# Fitting a minibinder to a charged helical surface of CdiI

The site on this target, a CdiI immunity protein domain-containing protein from Chloroflexota, posed a problem of mixed chemistry. Its nonpolar side chains lay among acidic and basic ones on a mostly helical surface. Covering nonpolar groups generally helps binding, but stripping water from a neighbouring charge is costly unless that charge finds a new partner.

Target sequence: MTVTTPLQDLRRLERFYNAGFHNRFLDVALRKIVSHQIERDEADLARVEAVLGEFEQRYDLSSTDFWQRYQAGQMPDEADFVEWNAFCKMRQRLVERLHILRGDQADA

Starting minibinder, 82 residues: SFEDFDFEDEEIDLSELISALEKVLRRLKFSPAFRRQAEKVIRRLKEMERSGKPRIPLRADIENPEDIDLIEALLNYIARHQ

All the structures and binding changes described here were predicted by computation, and none was observed experimentally.

In the starting model, binder loop residues L28 and F30 lay against target A79 and V82, and binder S31 hydrogen-bonded to target E83. F34, on the binder's second helix, met target E83, A86 and F87, while the third helix supplied most of the remaining contacts. Each round mutated the current lead, meaning the best binder design up to that point.

## Round 1: Y77K

Introduced into the binder, Y77K severely compromised the predicted affinity. The tyrosine, on the third helix, had rested against target D77 and V82. Lysine might have paired with the aspartate, but the variant could not be placed reliably on the target. A flexible, charged side chain was perhaps a poor neighbour for the valine, and the starting design remained the lead.

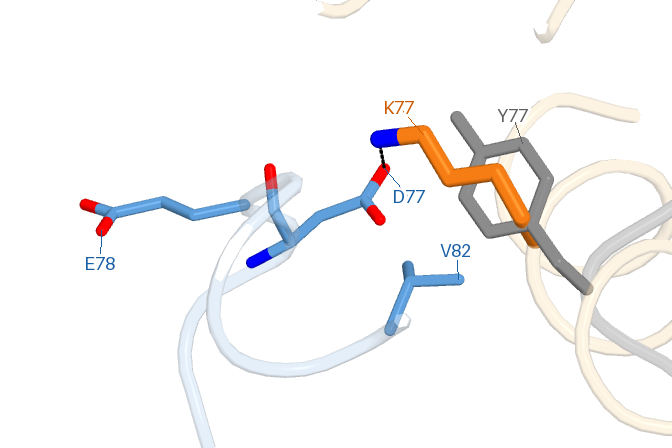
Y77K, with the old side chain in gray, the new one in orange, and target D77, E78 and V82 in blue. Only one of the repeated predictions is pictured each time, with dashes for its possible hydrogen bonds; the text goes by what most predictions agree on, which may be fewer bonds.

## Round 2: A73D

The A73D variant seemed, in the model, to bind less strongly than the current lead and was dropped. Binder A73, on the third helix, had sat against target A86. No dependable arrangement emerged for the aspartate, but a contact between two alanines probably left little room for a carboxylate and its water.

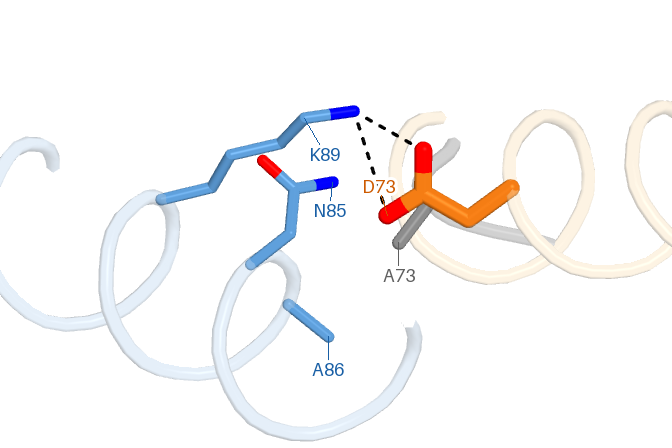
A73D beside target N85, A86 and K89.

## Round 3: A73K

With A73K, the computed affinity fell sharply. The binding geometry was again uncertain. Since both charges had fared worse than alanine opposite target A86, the likely requirement was a small, nonpolar side chain, and alanine stayed.

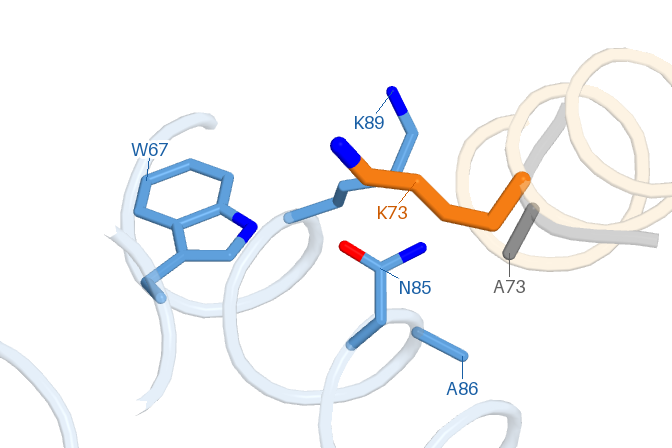
A73K laid onto the earlier design's pose, with target W67, N85, A86 and K89.

## Round 4: L28A

The modelled interface after L28A was plausibly much less stable, so leucine was kept. It had reached from the binder's loop to target A79 and V82. The variant gave no trustworthy complex, though a methyl group was presumably too short to cover that nonpolar patch.

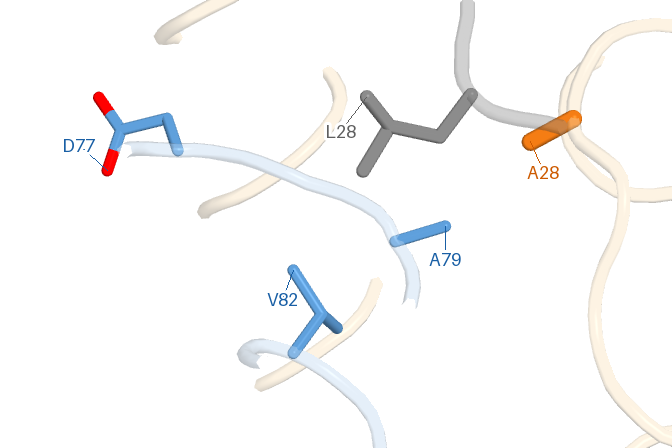
L28A near target D77, A79 and V82.

## Round 5: L28Y

Were L28Y adopted, the target was expected to be held far more weakly, and the lead was left alone. The tyrosine's contacts could not be assigned. Taken with the alanine result, this suggested that target A79 and V82 suited leucine's size and shape better than either a stub or a broad ring with a polar tip.

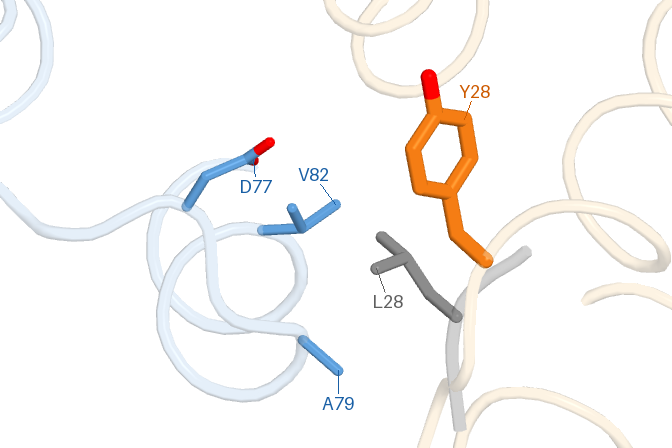
L28Y with target D77, A79 and V82.

## Round 6: F34D

The predicted interaction of the F34D variant lost much of its strength against the current lead. The phenylalanine had lain across target E83, A86 and F87, and without it no convincing complex formed. Aspartate probably both uncovered nonpolar surface and brought a negative charge toward E83, and it was not retained.

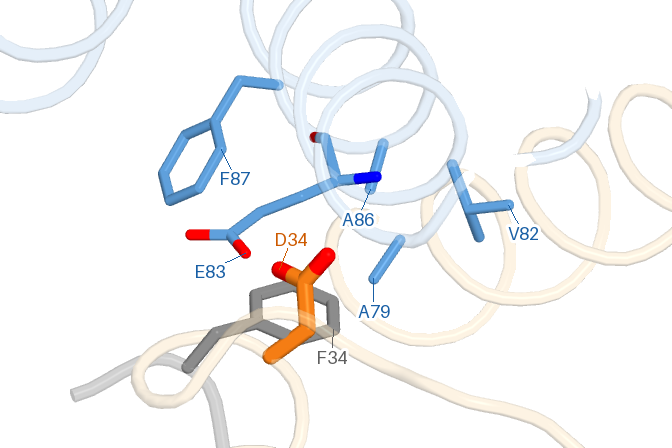
F34D superimposed on the earlier design's pose, with target E83, A86 and F87.

## Round 7: F30Y+F34N+H81Y

Together, F30Y+F34N+H81Y gave a badly compromised affinity in the prediction and were discarded. Binder F30 had covered target A79 and V82, F34 had occupied the patch around target A86, and H81 had hydrogen-bonded to target D77. The new contacts were unresolved. Losing the ring at position 34 was a reasonable suspect, but the three effects could not be separated.

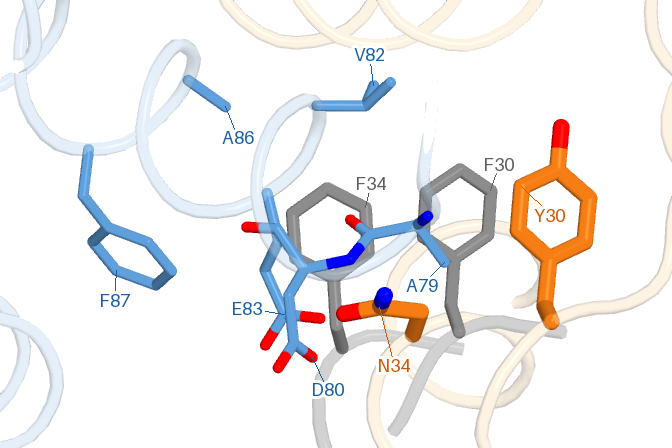
F34N and F30Y laid onto the earlier design's pose, with target A79, V82, E83, A86 and F87.

## Round 8: H81N

The H81N variant appeared, by computation, to bind more strongly than the current lead and replaced it. Near the end of the third helix, asparagine touched and hydrogen-bonded to target D77 just as histidine had. Elsewhere, binder R80 lost a hydrogen bond to target Y70. A compact amide is a reasonable partner for a carboxylate, but these contacts did not explain the gain.

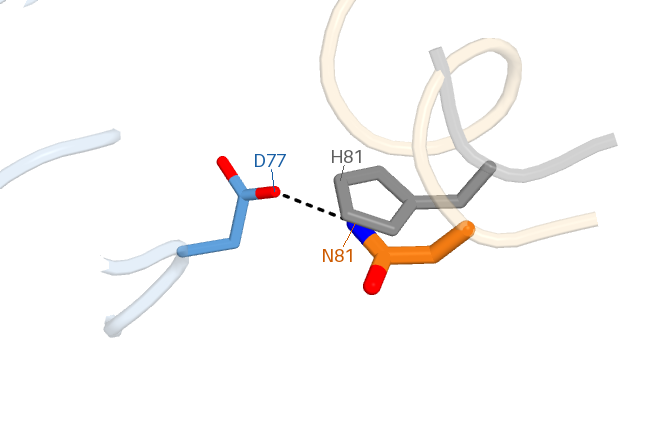
H81N next to target D77.

## Round 9: N76E

With N76E adopted, the target was predicted to be held more tightly, and the mutation was carried forward. The asparagine, on the third helix, had only grazed target N85 and K89. Glutamate hydrogen-bonded to the first and formed a salt bridge with the second, while binder F30 picked up a contact with target E83. The extra length and negative charge probably let position 76 engage partners that had been just out of reach.

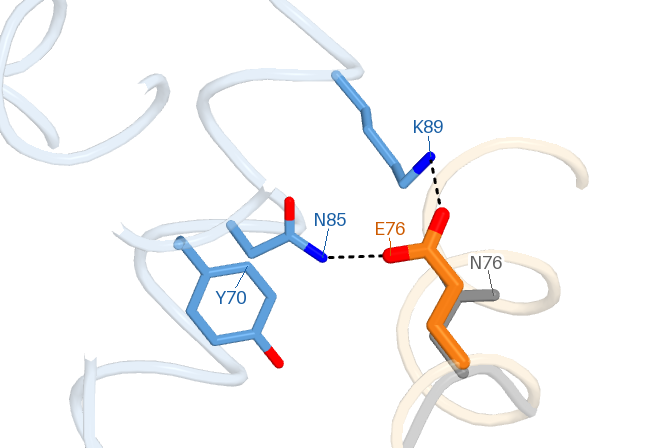
N76E with target Y70, N85 and K89.

## Round 10: I68V

With I68V, the predicted affinity stayed about where it was. The isoleucine, on the third helix, had leaned on target R93, which the shorter valine scarcely reached. That contact apparently contributed little, and the lead kept isoleucine.

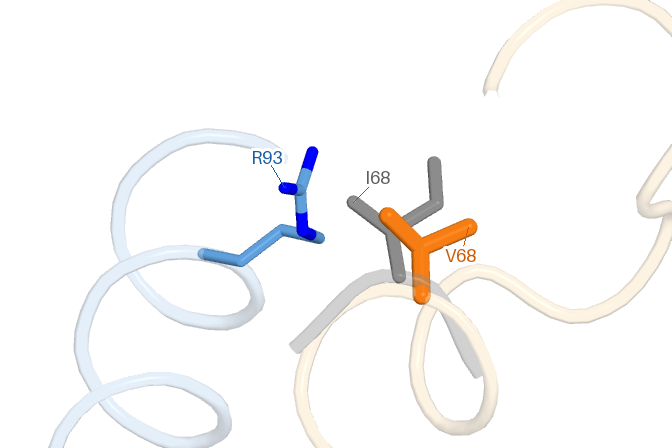
I68V beside target R93.

## Round 11: L28F+E66L+L70F

After L28F+E66L+L70F, the computed interface was plausibly far less stable, and the set was rejected. In the loop, F28 met target D77, E78 and A79 but lacked leucine's contact with V82. On the third helix, L66 traded a salt bridge to target R47 for packing against D44, M90 and L94, and F70 settled on target M90, which leucine had only brushed.

Target D77 also changed partners, losing its salt bridge to binder R80 and hydrogen bond to N81 while gaining equivalents from binder R27 and Y77. That rearrangement may have been costly, but this round could not assign the loss to any one mutation.

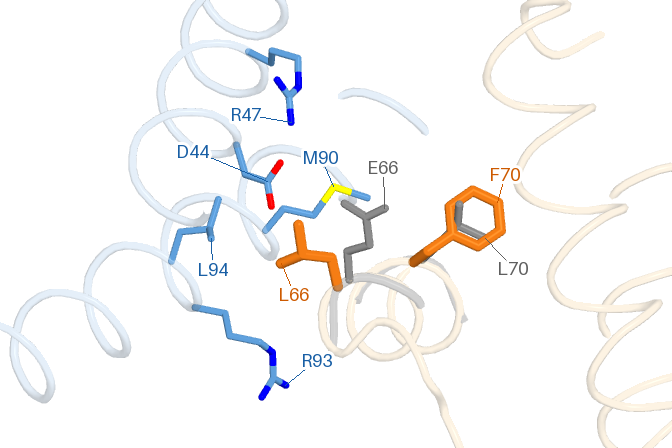
E66L and L70F among target D44, R47, M90, R93 and L94.

## Round 12: P65D+D69Y+A73L

The modelled interaction of the P65D+D69Y+A73L variant weakened greatly against the current lead, which stood. Along the third helix, P65 had skimmed target R93 and R97, D69 had formed a salt bridge with target R93 while touching K89 and M90, and A73 had met target A86 and K89. The variant had no reliable placement. Removing the bridge or crowding the alanine's site could each have contributed.

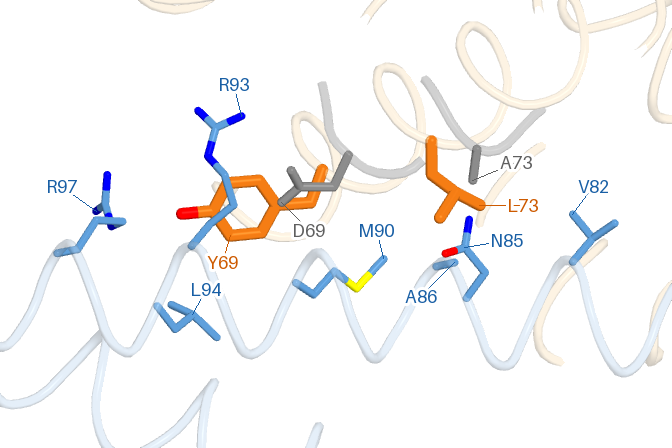
D69Y and A73L with target N85, A86, M90 and R93.

## Round 13: E66L

Introduced alone, E66L improved the predicted affinity and joined the lead. Glutamate had paired with target R47 but also sat close to the like charge of target D44. Leucine packed against target D44, M90 and L94, while binder F30 lost its contact with target E83. Relief of repulsion and added nonpolar contact apparently outweighed the lost salt bridge. The setback in round 11 therefore pointed to L28F, L70F or the way the mutations combined.

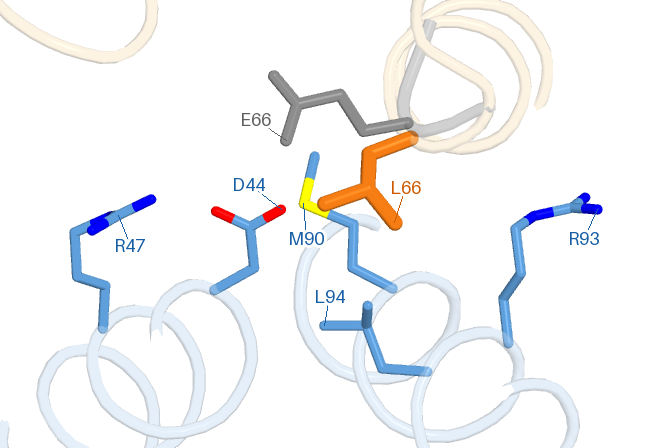
E66L with target D44, R47, M90 and L94.

## Round 14: F34Y+L66V+E76V

The F34Y+L66V+E76V variant seemed to bind far less strongly in the model and was set aside. It added a hydroxyl to the ring facing target A86 and F87, shortened the side chain on target M90 and L94, and removed the carboxylate engaging target N85 and K89. Any of these could have hurt, and there was no credible structure to help distinguish them.

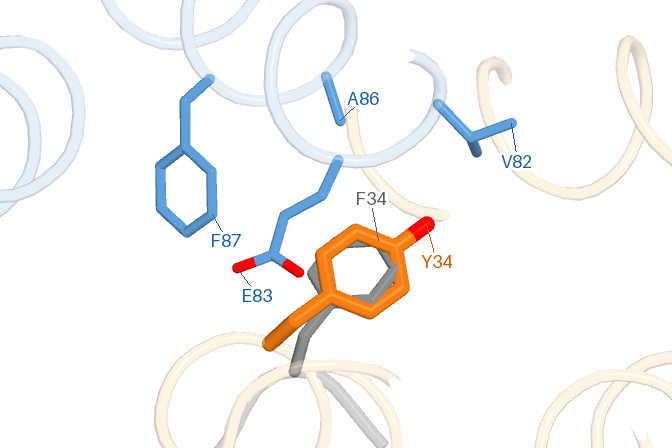
F34Y near target V82, E83, A86 and F87.

## Round 15: F34K

Had F34K been adopted, the predicted hold on the target would have been much weaker. Lysine could in principle have paired with target E83, yet its position was undefined. With both an acid and a base now disfavored, the phenylalanine's coverage of target A86 and F87 looked more important than charge, and it was kept.

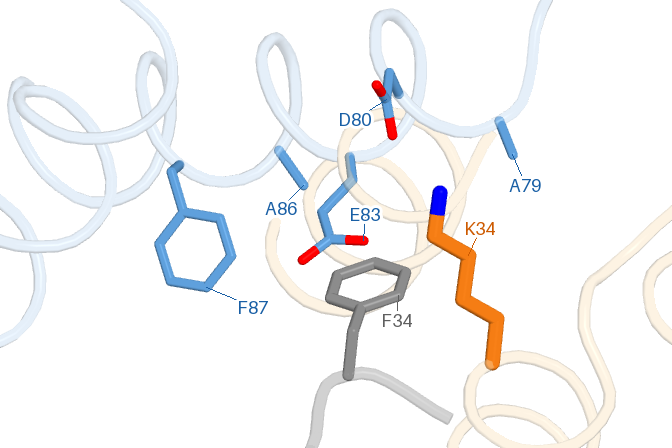
F34K overlaid on the earlier design's pose, with target E83, A86 and F87.

## Round 16: P57D+E72S+L74V

With P57D+E72S+L74V, the computed affinity rose, and all three entered the lead. Loop position 57 made no steady target contact before or after. On the third helix, S72 still touched target K89 but lacked glutamate's salt bridge, and V74 gave up a marginal contact with target V82.

Elsewhere, target R93 gained a salt bridge to binder E8 and was no longer close to binder R59, while binder L28 slipped off target V82. Better charge pairing around R93 may have accounted for the gain, though no single mutation could be credited.

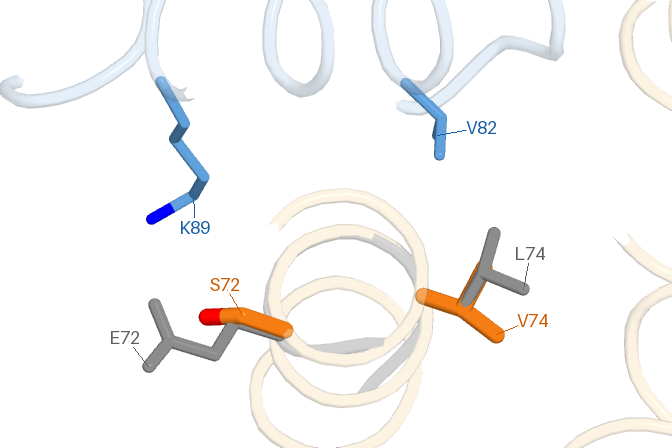
E72S and L74V with target V82 and K89.

## Round 17: Y77N

The predicted interface after Y77N was plausibly as stable as before, so the lead retained tyrosine. Asparagine kept the contact with target V82 and hydrogen-bonded to target D77. Binder R27 gained a salt bridge to that aspartate and F30 reached target E83, while binder F34 lost touch with target F87. The ring at position 77 thus seemed dispensable in this lead, with a neutral amide serving where lysine earlier had not.

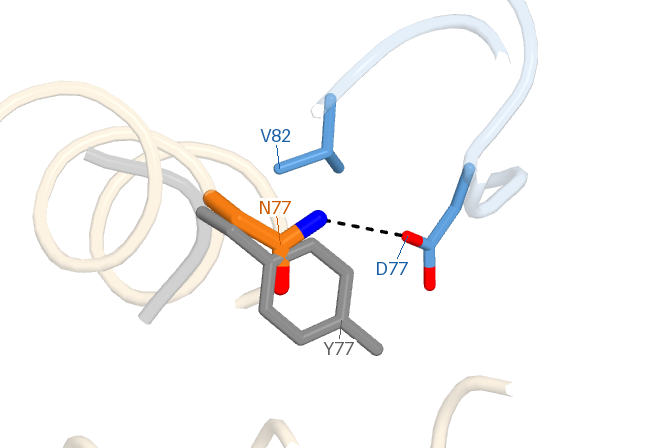
Y77N beside target D77 and V82.

## Round 18: F30R+L66W+E76Q

The F30R+L66W+E76Q variant lost a great deal of predicted binding strength and was not taken forward. R30 hardly reached target A79, where phenylalanine had covered both A79 and V82. W66 touched target D44 and M90 but not L94, and Q76 hydrogen-bonded to target Q71, N85 and K89 without the salt bridge.

Binder S31 also lost its backbone hydrogen bond to target E83, and F34 came away from target A86 and F87. This loosening of the loop and second helix was a likely cause, whichever mutations produced it.

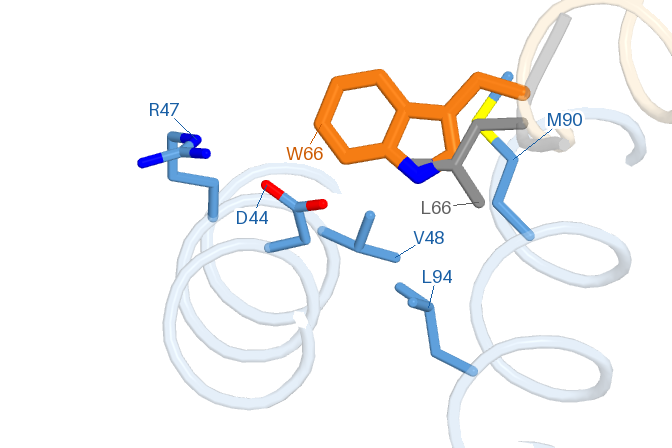
L66W among target D44, R47, V48, M90 and L94.

## Round 19: F34R

Placed in the binder, F34R strongly compromised the computed affinity, leaving the lead unchanged. No well-defined complex replaced the one in which phenylalanine spanned target E83, A86 and F87. As with lysine, a possible pairing with E83 apparently could not make up for the missing nonpolar ring.

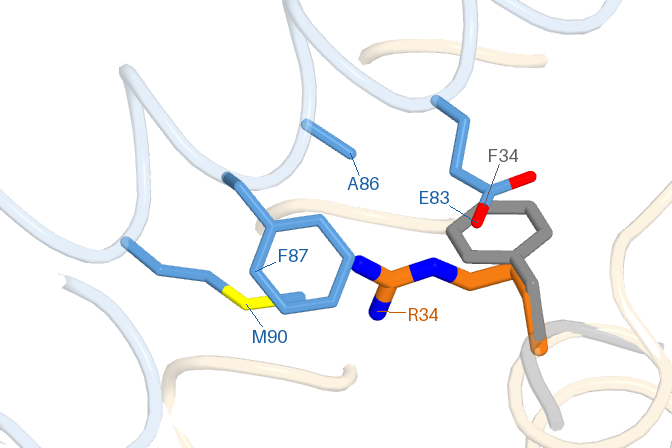
F34R laid onto the earlier design's pose, with target E83, A86, F87 and M90.

## What this target wants from a binder

The best design was the lead from round 16, carrying P57D+E66L+E72S+L74V+N76E+H81N. It was predicted to bind far better than the starting design, and its interface was modelled with confidence.

Final sequence: SFEDFDFEDEEIDLSELISALEKVLRRLKFSPAFRRQAEKVIRRLKEMERSGKPRIDLRADIENPLDIDLISAVLEYIARNQ

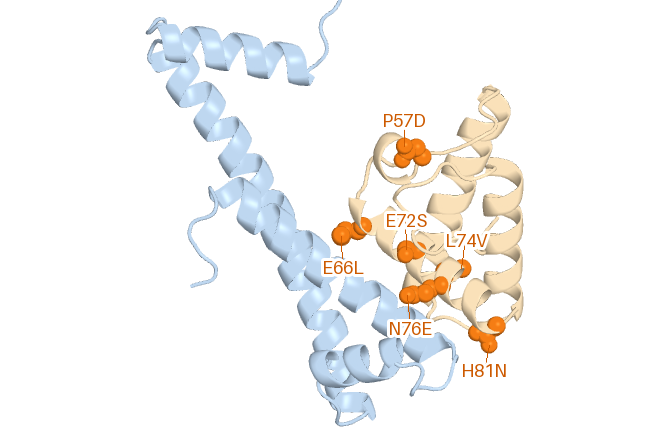
The final complex, with the target in pale blue, the binder in pale orange, and side chains that differ from the start as orange spheres.

The predictions favored a closely fitted nonpolar core: binder L28 against target A79, F34 across target E83, A86 and F87, and a small A73 opposite target A86. Binder F30 covered target A79 and V82, although it was never mutated alone. At position 66, leucine against target M90 and L94 was preferred to a glutamate whose salt bridge came with an acidic neighbour.

Around that core, they favored polar groups within reach of a partner, notably binder E76 for target N85 and K89, and N81 for target D77. Position 77 accepted tyrosine or asparagine, and position 68 isoleucine or valine. The final model also paired binder S31 with target E83, binder E8 and D69 with target R93, and binder R80 with the backbone of target Y70, though their individual worth was untested.

The changes to avoid, by these predictions, were a charge at binder position 34 or 73, lysine at 77, and alanine or tyrosine at 28. An opposite charge nearby on the target was not enough to justify giving up a well-fitted nonpolar contact.